The target is restriction endonuclease subunit S from Bifidobacterium dentium, possibly a single domain of it.

Target sequence: MPFDVPENWTWSRLTDCSEAIVDCPHSTPKYFSEDTGYYAIDTNCMDYGWNQTGSRNLSKGEYEVRTVKLVPRPNDLVLSREASIGRAVILRDENYCLGQRVMLIRSGDNLDVKYLQLLLTSPYAWSLYRALNQGTGVKHINVSVIRNMLIPVPPLVEQRRIAAKVSEIRAMLAERFIASAV

Starting minibinder sequence: MEAKINAIVSHIFVNYFFNKSDKRLKKTVEVFRKKFGKKADELVRAAFSLLGISKEKIEKLIKEV

Predicted structure:
């Protein structure tokens, strides 16, 4: 196993802890300026702060084509895998599909999605991304790399506690940083 | 700005929750100082307090870095 972890943790392949791991369709979707009620999320709709910063509008027909393999749902994780790689957003709304340069991970019953978000954006994940992309910078994350990634899996209660504590620290740091900017 | 915050919490995730040790906590203090300069030690105190690390241990870690 990669390294020692607390005794009640296990190491598992991400694919074995996931209900689904799906790459985006390869076609270029047609987008609209008006709100159509059907949305796509791509790399440009995400930032490194774990925020969804936007969406694309597309026709119902295009949405249906892009959801043939899987219909994204709230709590699915979207990971940018090309261009601005390593952004991770947890979907909150219905009627989304995957846009370009992203992949979707639906965690299984024993993997908390907020814990997974933290893991996939961590130095642990980045060391794996870099090891498979020899040369200057990491330009793309292979879906097979994500599927076969060994992840440290604590009990679900511990995963939730870790994610909640990190969120608490993030919020405190953001608050103090804003206060100091005045 | 969120990039600095995410960098810090990612280091806490790896260095506190995966394989905690005084050496790893000191490494986290170093990252705080690199990212936040003069404000770093104040933020370390707040963050480590939220992790449940005692005030005495926090001050020892800060002194040793």
């Amino acid at each position: 196993m990669p390294f020692d972890v607390p005794e009640n943790w296990t190491w598992s392949r991400l694919t074995d802890c996931s209900e689904a791991i799906v790459d985006c369709p390869h076609s270029t979707p047609k987008y609209f300026s008006e709100d159509t009620g059907y949305y796509a999320i791509d790399t440009n709709c995400m930032d490194y702060g774990w925020n969804q910063t936007g969406s694309r509008n597309l026709s119902k027909g295009e949405y249906e084509v892009r959801t043939v393999k899987l219909v994204p749902r709230p709590n699915d994780l979207v990971l940018s895998r090309e261009a601005s790689i390593g952004r991770a957003v947890i979907l909150r709304d219905e009627n989304y599909c995957l846009g370009q340069r992203v992949m979707l991970i639906r965690s299984g019953d024993n993997l908390d999605v907020k814990y997974l978000q933290l893991l996939l954006t961590s130095p642990y994940a980045w060391s794996l991304y870099r090891a498979l992309n020899q040369g200057t910078g990491v330009k793309h994350i292979n879906v097979s790399v994500i599927r076969n990634m060994l992840i440290p899996v604590p009990p679900l209660v511990e995963q939730r506690r870790i994610a909640a504590k990190v969120s608490e620290i993030r919020a405190m740091l953001a608050e103090r940083f804003i206060a100091s900017a005045v | 700005m969120e990039a600095k915050i995410n960098a810090i919490v990612s280091h806490i995730f790896v260095n506190y929750f995966f394989n905690k040790s005084d050496k790893r906590l000191k490494k986290t203090v170093e990252v705080f100082r690199k990212k936040f300069g003069k404000k770093a030690d104040e933020l370390v105190r707040a963050a480590f307090s939220l992790l449940g690390i005692s005030k005495e241990k926090i001050e020892k870690l800060i002194k040793e870095v």

Every structure and outcome here is a computed prediction, with no laboratory measurement behind it.

Does changing the binder's phenylalanine 13 to histidine and glutamate 42 to aspartate weaken or strengthen binding? It weakens predicted binding. His13 keeps the target's Tyr115, Leu118 and Leu119 but loses Ser122 and Ile162, and the shorter Asp42 gives up a salt bridge to target Arg176. Either replacement could be responsible.

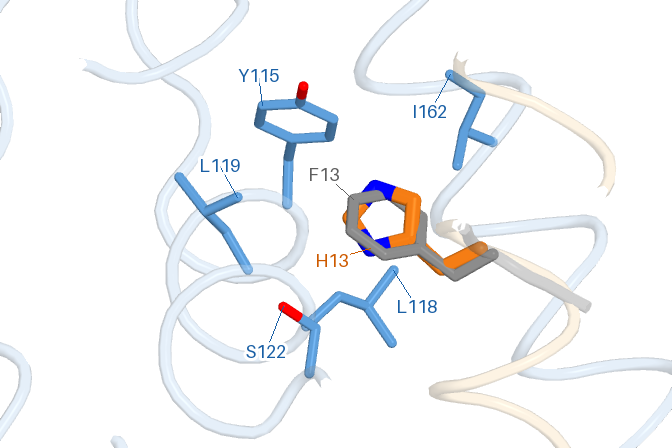
Phenylalanine 13 to histidine near target Tyr115, Leu118, Leu119, Ser122 and Ile162, with the old side chain gray, the new one orange and target residues blue. The close-ups each come from a single predicted structure, whose polar contacts are dashed; the text follows the consensus of the predictions, so the two can differ.

Say we change glutamate 42 to glutamine and alanine 46 to tyrosine: gain, loss or no real change? No real change is predicted. The salt bridge goes again, while Tyr46 extends alanine's contact with target Met172 to include Arg176. The bridge may matter little, or the ring may compensate.

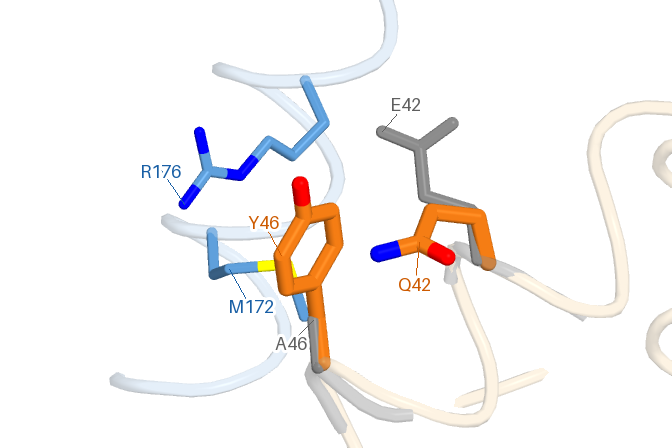
Alanine 46 to tyrosine and glutamate 42 to glutamine, with target Met172 and Arg176.

Could phenylalanine 17 to aspartate boost affinity? No, predicted affinity falls sharply. The ring lies against the target's Ile162 and Lys165, whereas aspartate finds no lasting partner, even with lysine nearby. This surface appears to need nonpolar cover more than an opposite charge.

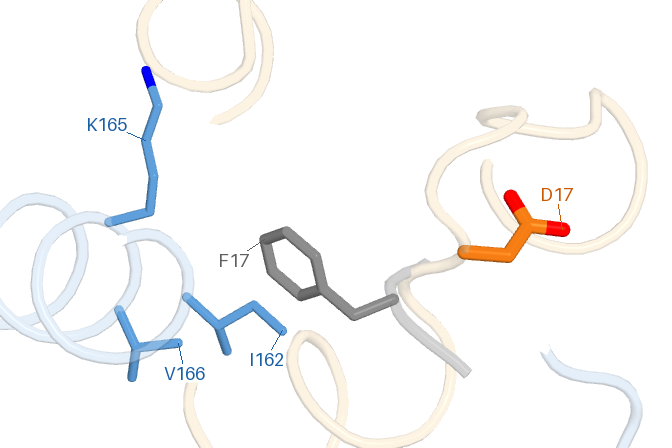
Phenylalanine 17 to aspartate, with target Ile162, Lys165 and Val166.

Is serine 10 to valine a gain, a loss or neutral for binding? A predicted gain, and this candidate becomes the incumbent. Serine only grazes the target's Thr121, Ser122 and Pro123. Valine settles against them and also reaches Trp50 and Leu118, so its branched, nonpolar side chain probably fills space that serine leaves open.

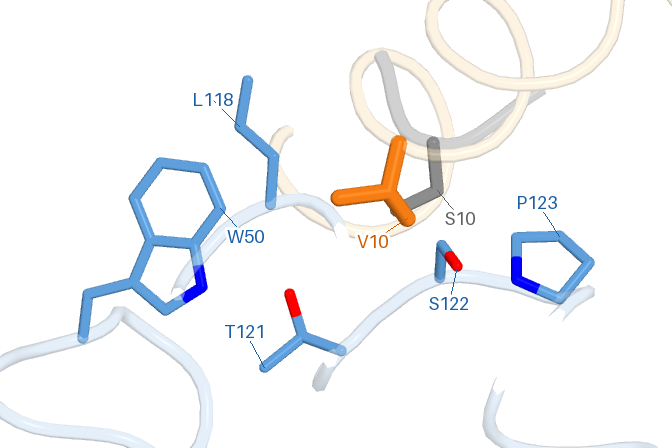
Serine 10 to valine, with target Trp50, Leu118, Thr121, Ser122 and Pro123.

Could glutamate 2 to tyrosine with phenylalanine 13 to leucine cost the binder some grip? Yes, the modelled grip loosens greatly. Leu13 trades phenylalanine's entire target patch for Val166, hinting that greasiness without the ring's reach is insufficient. However, Tyr2 also forfeits a hydrogen bond to target Asn51, and binder Asn6 loses its bonds to the backbone of target Tyr48 and Gly49.

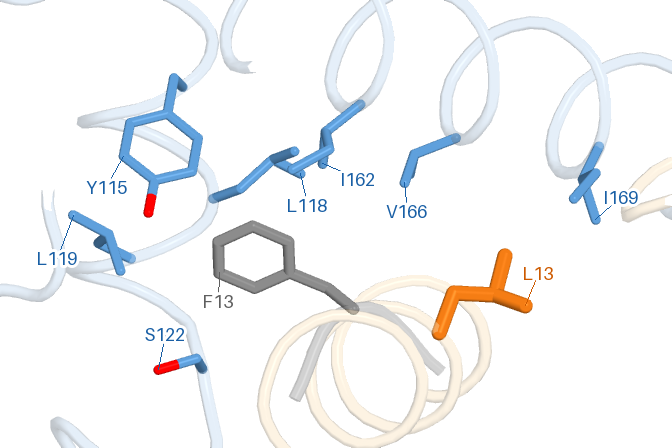
Phenylalanine 13 to leucine, with target Tyr115, Leu118, Leu119, Ser122, Ile162, Val166 and Ile169.

Does phenylalanine 18 to leucine with asparagine 19 to glutamine weaken or strengthen binding? It strengthens computed binding, and both replacements enter the incumbent. Leu18 retains the target's Phe3, Trp9 and Pro152 while releasing Leu119 and Tyr124. The longer Gln19 rests on Phe3, which asparagine only brushes, and binder Phe17 picks up target Val166. The fit may be easier, though neither replacement can be credited alone.

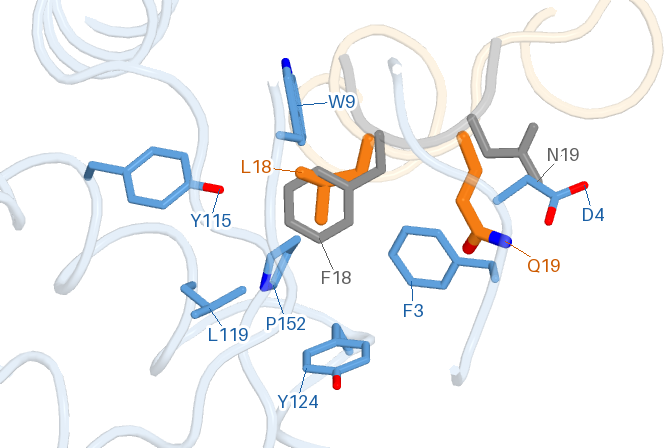
Phenylalanine 18 to leucine and asparagine 19 to glutamine, with target residues including Phe3, Trp9, Leu119, Tyr124 and Pro152.

Suppose we change phenylalanine 13 to tyrosine and leucine 43 to glycine: gain, loss or no real change? No real change in the prediction. Tyr13 preserves the ring's contacts and adds a hydrogen bond to target Tyr115, while Gly43 largely gives up leucine's hold on target Leu173 and Arg176. Tyrosine seems tolerated, although opposing effects could be cancelling.

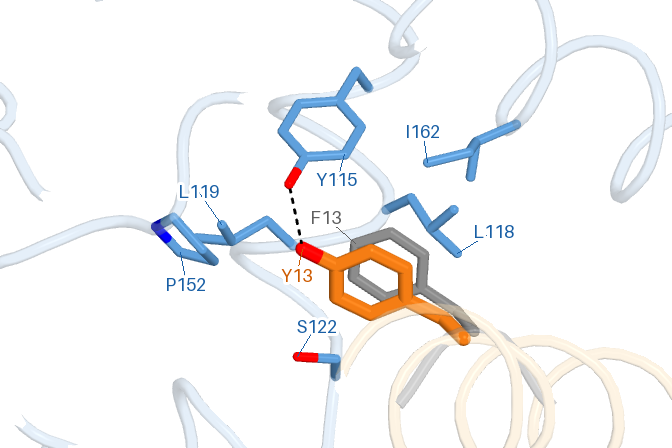
Phenylalanine 13 to tyrosine, with target Tyr115, Leu118, Leu119, Ser122, Pro152 and Ile162.

Could isoleucine 5 to glutamine with leucine 50 to glutamine raise affinity? No, it is expected to drop. Gln5 loses target Arg170, and Gln50 loses target Glu168 and Met172, keeping Ile169 and a backbone hydrogen bond to Lys165. Both put polar amides against a partly greasy target helix, a plausible cost that cannot be divided between them.

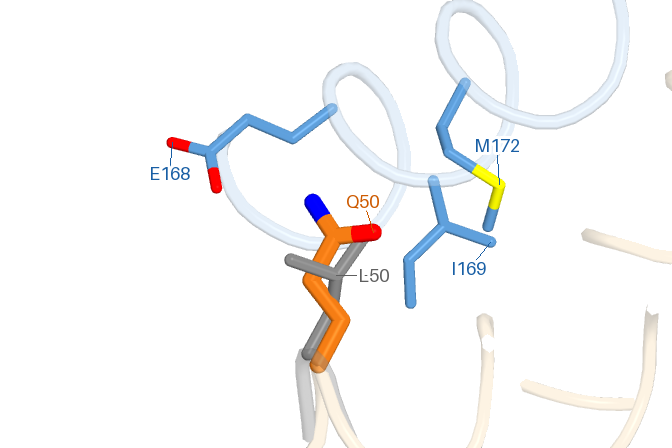
Leucine 50 to glutamine, with target Glu168, Ile169 and Met172.

How would you label glutamate 2 to glutamine: gain, loss or neutral? Neutral, as modelled. Glutamine removes a like-charge encounter with target Asp47 and leans on Tyr48, but the hydrogen bond to target Asn51 disappears, as do binder Asn6's bonds to that loop's backbone. The relief and the losses may balance.

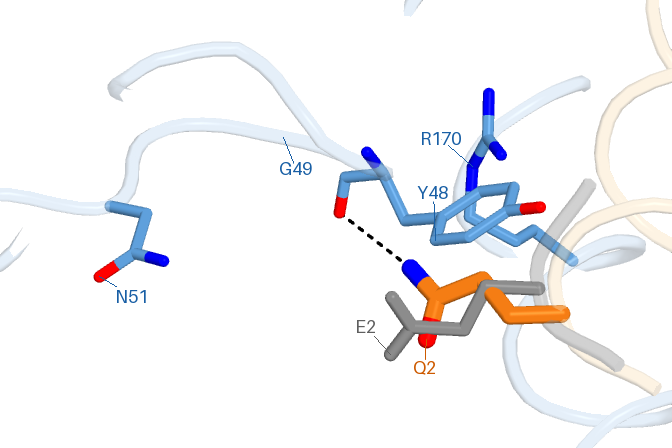
Glutamate 2 to glutamine, with target Tyr48, Gly49, Asn51 and Arg170.

Could phenylalanine 17 to asparagine with lysine 39 to isoleucine loosen the binder's hold? Yes, the predicted loss is large. In the incumbent, Phe17 covers target Ile162, Lys165 and Val166, and Lys39 hydrogen-bonds to target Ser180. The candidate cannot be placed reliably, so its contacts are unknown, but the earlier aspartate result makes the missing ring a likely contributor.

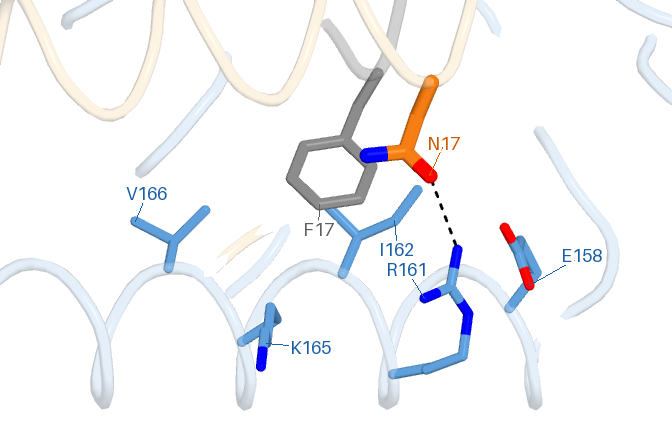
Phenylalanine 17 to asparagine, with target Glu158, Arg161, Ile162, Lys165 and Val166.

Does valine 14 to alanine with leucine 50 to serine weaken or strengthen binding? Neither; predicted binding is steady. Ala14 still meets target Pro123. Ser50 sheds leucine's contacts with target Glu168, Ile169 and Met172 but keeps the backbone bond to Lys165. Leucine thus looks dispensable here, which shifts suspicion for the double glutamine loss toward position 5 without settling it.

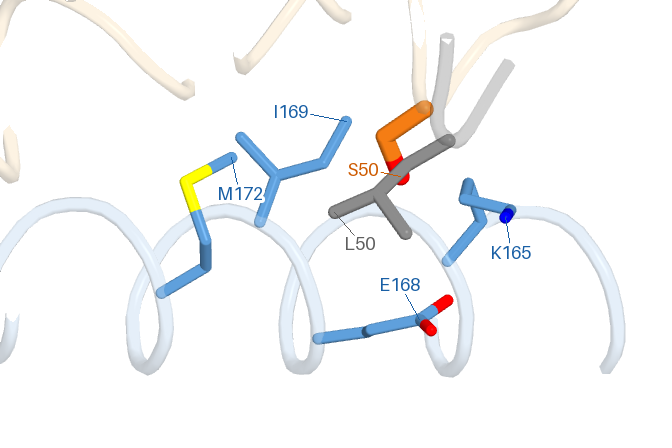
Leucine 50 to serine, with target Lys165, Glu168, Ile169 and Met172.

Say we change isoleucine 8 to valine and valine 14 to histidine: gain, loss or no real change? A computed gain, and both replacements carry forward into the incumbent. Val8 mostly withdraws from target Leu173. His14 keeps target Pro123, reaches Tyr124 and hydrogen-bonds to its backbone, which valine's side chain cannot do. That is the likelier source of the gain, though histidine is not tried alone.

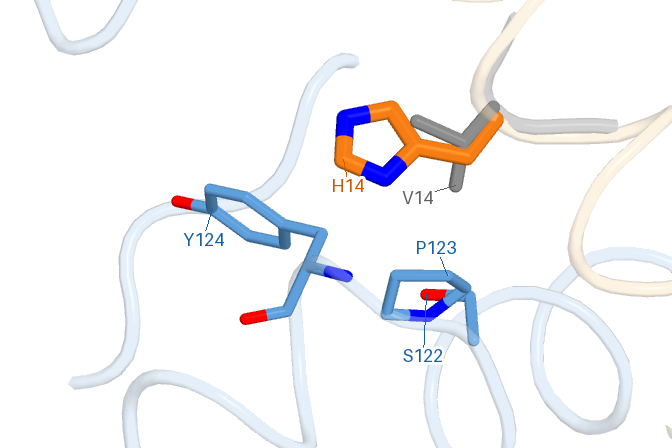
Valine 14 to histidine, with target Ser122, Pro123 and Tyr124.

Could phenylalanine 17 to isoleucine with glutamate 42 to leucine improve affinity? No, modelled affinity declines. Ile17 holds target Ile162 but misses Lys165 and Val166, and binder His14 loses its hydrogen bond. Glu42 only skims target Arg176 in the incumbent and Leu42 has no stable partner, so the reduced reach at position 17 is the more probable cause.

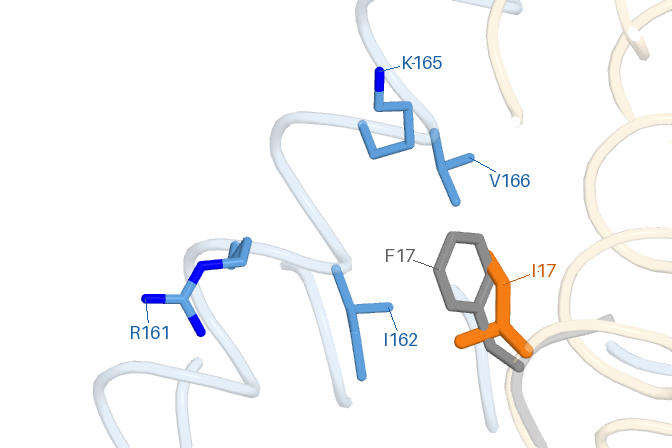
Phenylalanine 17 to isoleucine, with target Arg161, Ile162, Lys165 and Val166.

Is glutamate 42 to methionine with leucine 51 to histidine a gain, a loss or neutral? A large predicted loss. Met42 stays peripheral, as glutamate is. His51 keeps target Ile169 but loses Lys165, suggesting that a polar ring suits this spot less well than leucine, although the small contact changes hardly explain so large a drop.

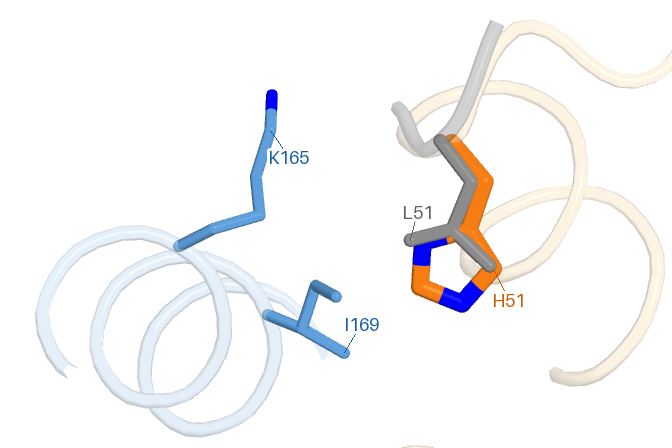
Leucine 51 to histidine, with target Lys165 and Ile169.

Could phenylalanine 13 to asparagine with phenylalanine 17 to tyrosine cost the binder some grip? Yes, much of its computed grip. Of their former target partners, Asn13 retains only Leu118 and Tyr17 only Ile162. Neighboring nonpolar patches are uncovered together, so tyrosine's own effect remains unclear.

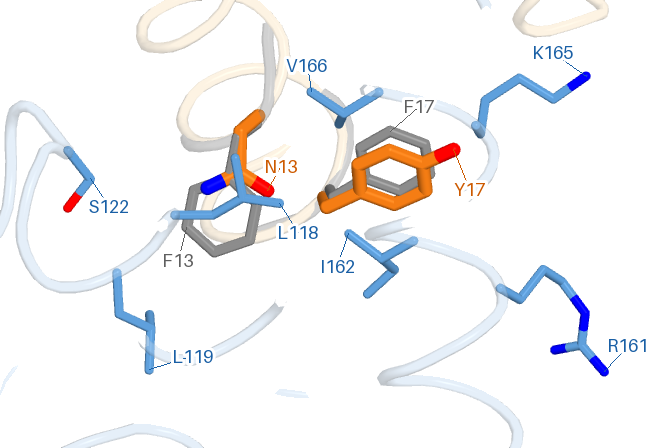
Phenylalanine 13 to asparagine and phenylalanine 17 to tyrosine, with target residues including Leu118, Leu119, Ile162, Lys165 and Val166.

Does glutamate 2 to aspartate with phenylalanine 13 to asparagine weaken or strengthen binding? It greatly weakens predicted binding. Asp2 loses the bond to target Asn51, and Asn13 again touches only target Leu118. Because losing that bond is tolerated with Gln2, the small, polar residue at 13 is the stronger suspect.

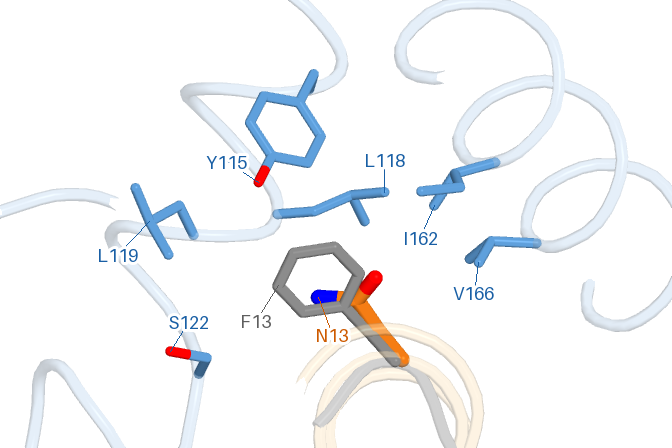
Phenylalanine 13 to asparagine, with target Tyr115, Leu118, Leu119, Ser122, Ile162 and Val166.

Suppose we change alanine 46 to glutamate and leucine 51 to glutamate: gain, loss or no real change? A large loss is predicted, even though Glu46 keeps target Met172 and forms a salt bridge with Arg176. Glu51 loses target Lys165 and sets a charge against nonpolar Ile169, and binder His14's hydrogen bond goes. As with histidine, polarity at 51 may be costly, but neither candidate isolates it.

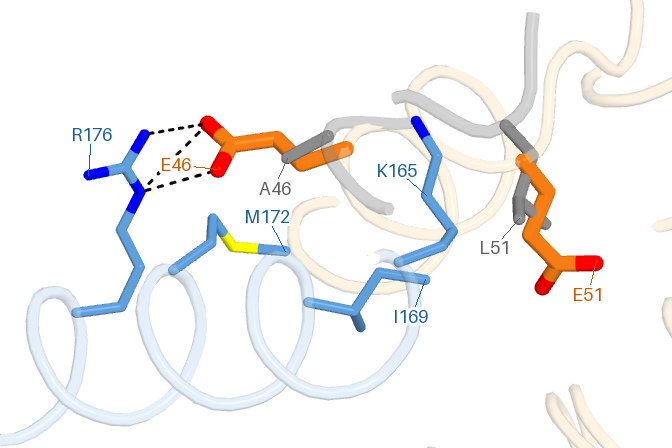
Alanine 46 to glutamate and leucine 51 to glutamate, with target Lys165, Ile169, Met172 and Arg176.

The best design overall combines serine 10 to valine, phenylalanine 18 to leucine, asparagine 19 to glutamine, isoleucine 8 to valine and valine 14 to histidine. It is predicted to bind far better than the starting design, with a confidently modelled interface.

Final sequence: MEAKINAVVVHIFHNYFLQKSDKRLKKTVEVFRKKFGKKADELVRAAFSLLGISKEKIEKLIKEV

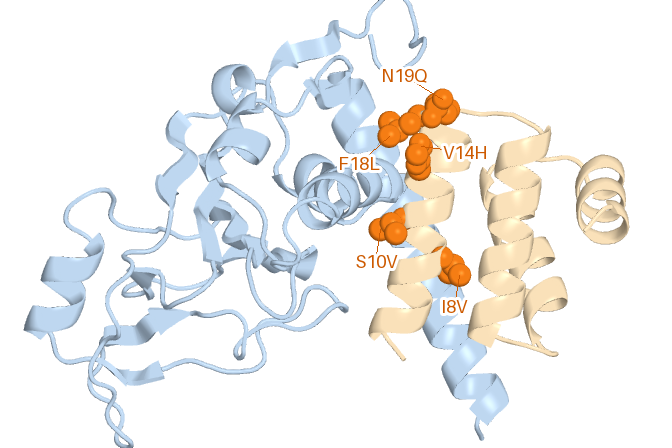
The final complex, with the target pale blue, the binder pale orange and side chains that differ from the start as orange spheres.

For this target, the predictions favor close nonpolar cover, chiefly from the binder's first helix. Position 13 suits phenylalanine, or possibly tyrosine, spanning target Tyr115, Leu118, Leu119 and Ile162. Position 17 suits phenylalanine across target Ile162, Lys165 and Val166, and position 10 suits valine between target Trp50 and Pro123. Paired replacements also support binder His14 at target Tyr124, binder Leu18 and Gln19 at target Phe3, and keeping the binder's Leu51 and perhaps Ile5.

Binder positions 2, 42 and 50 look more forgiving, and a salt bridge to target Arg176 shows no clear benefit. The predictions chiefly argue against smaller or strongly polar side chains at binder positions 13 and 17, and against polar or charged ones at 51.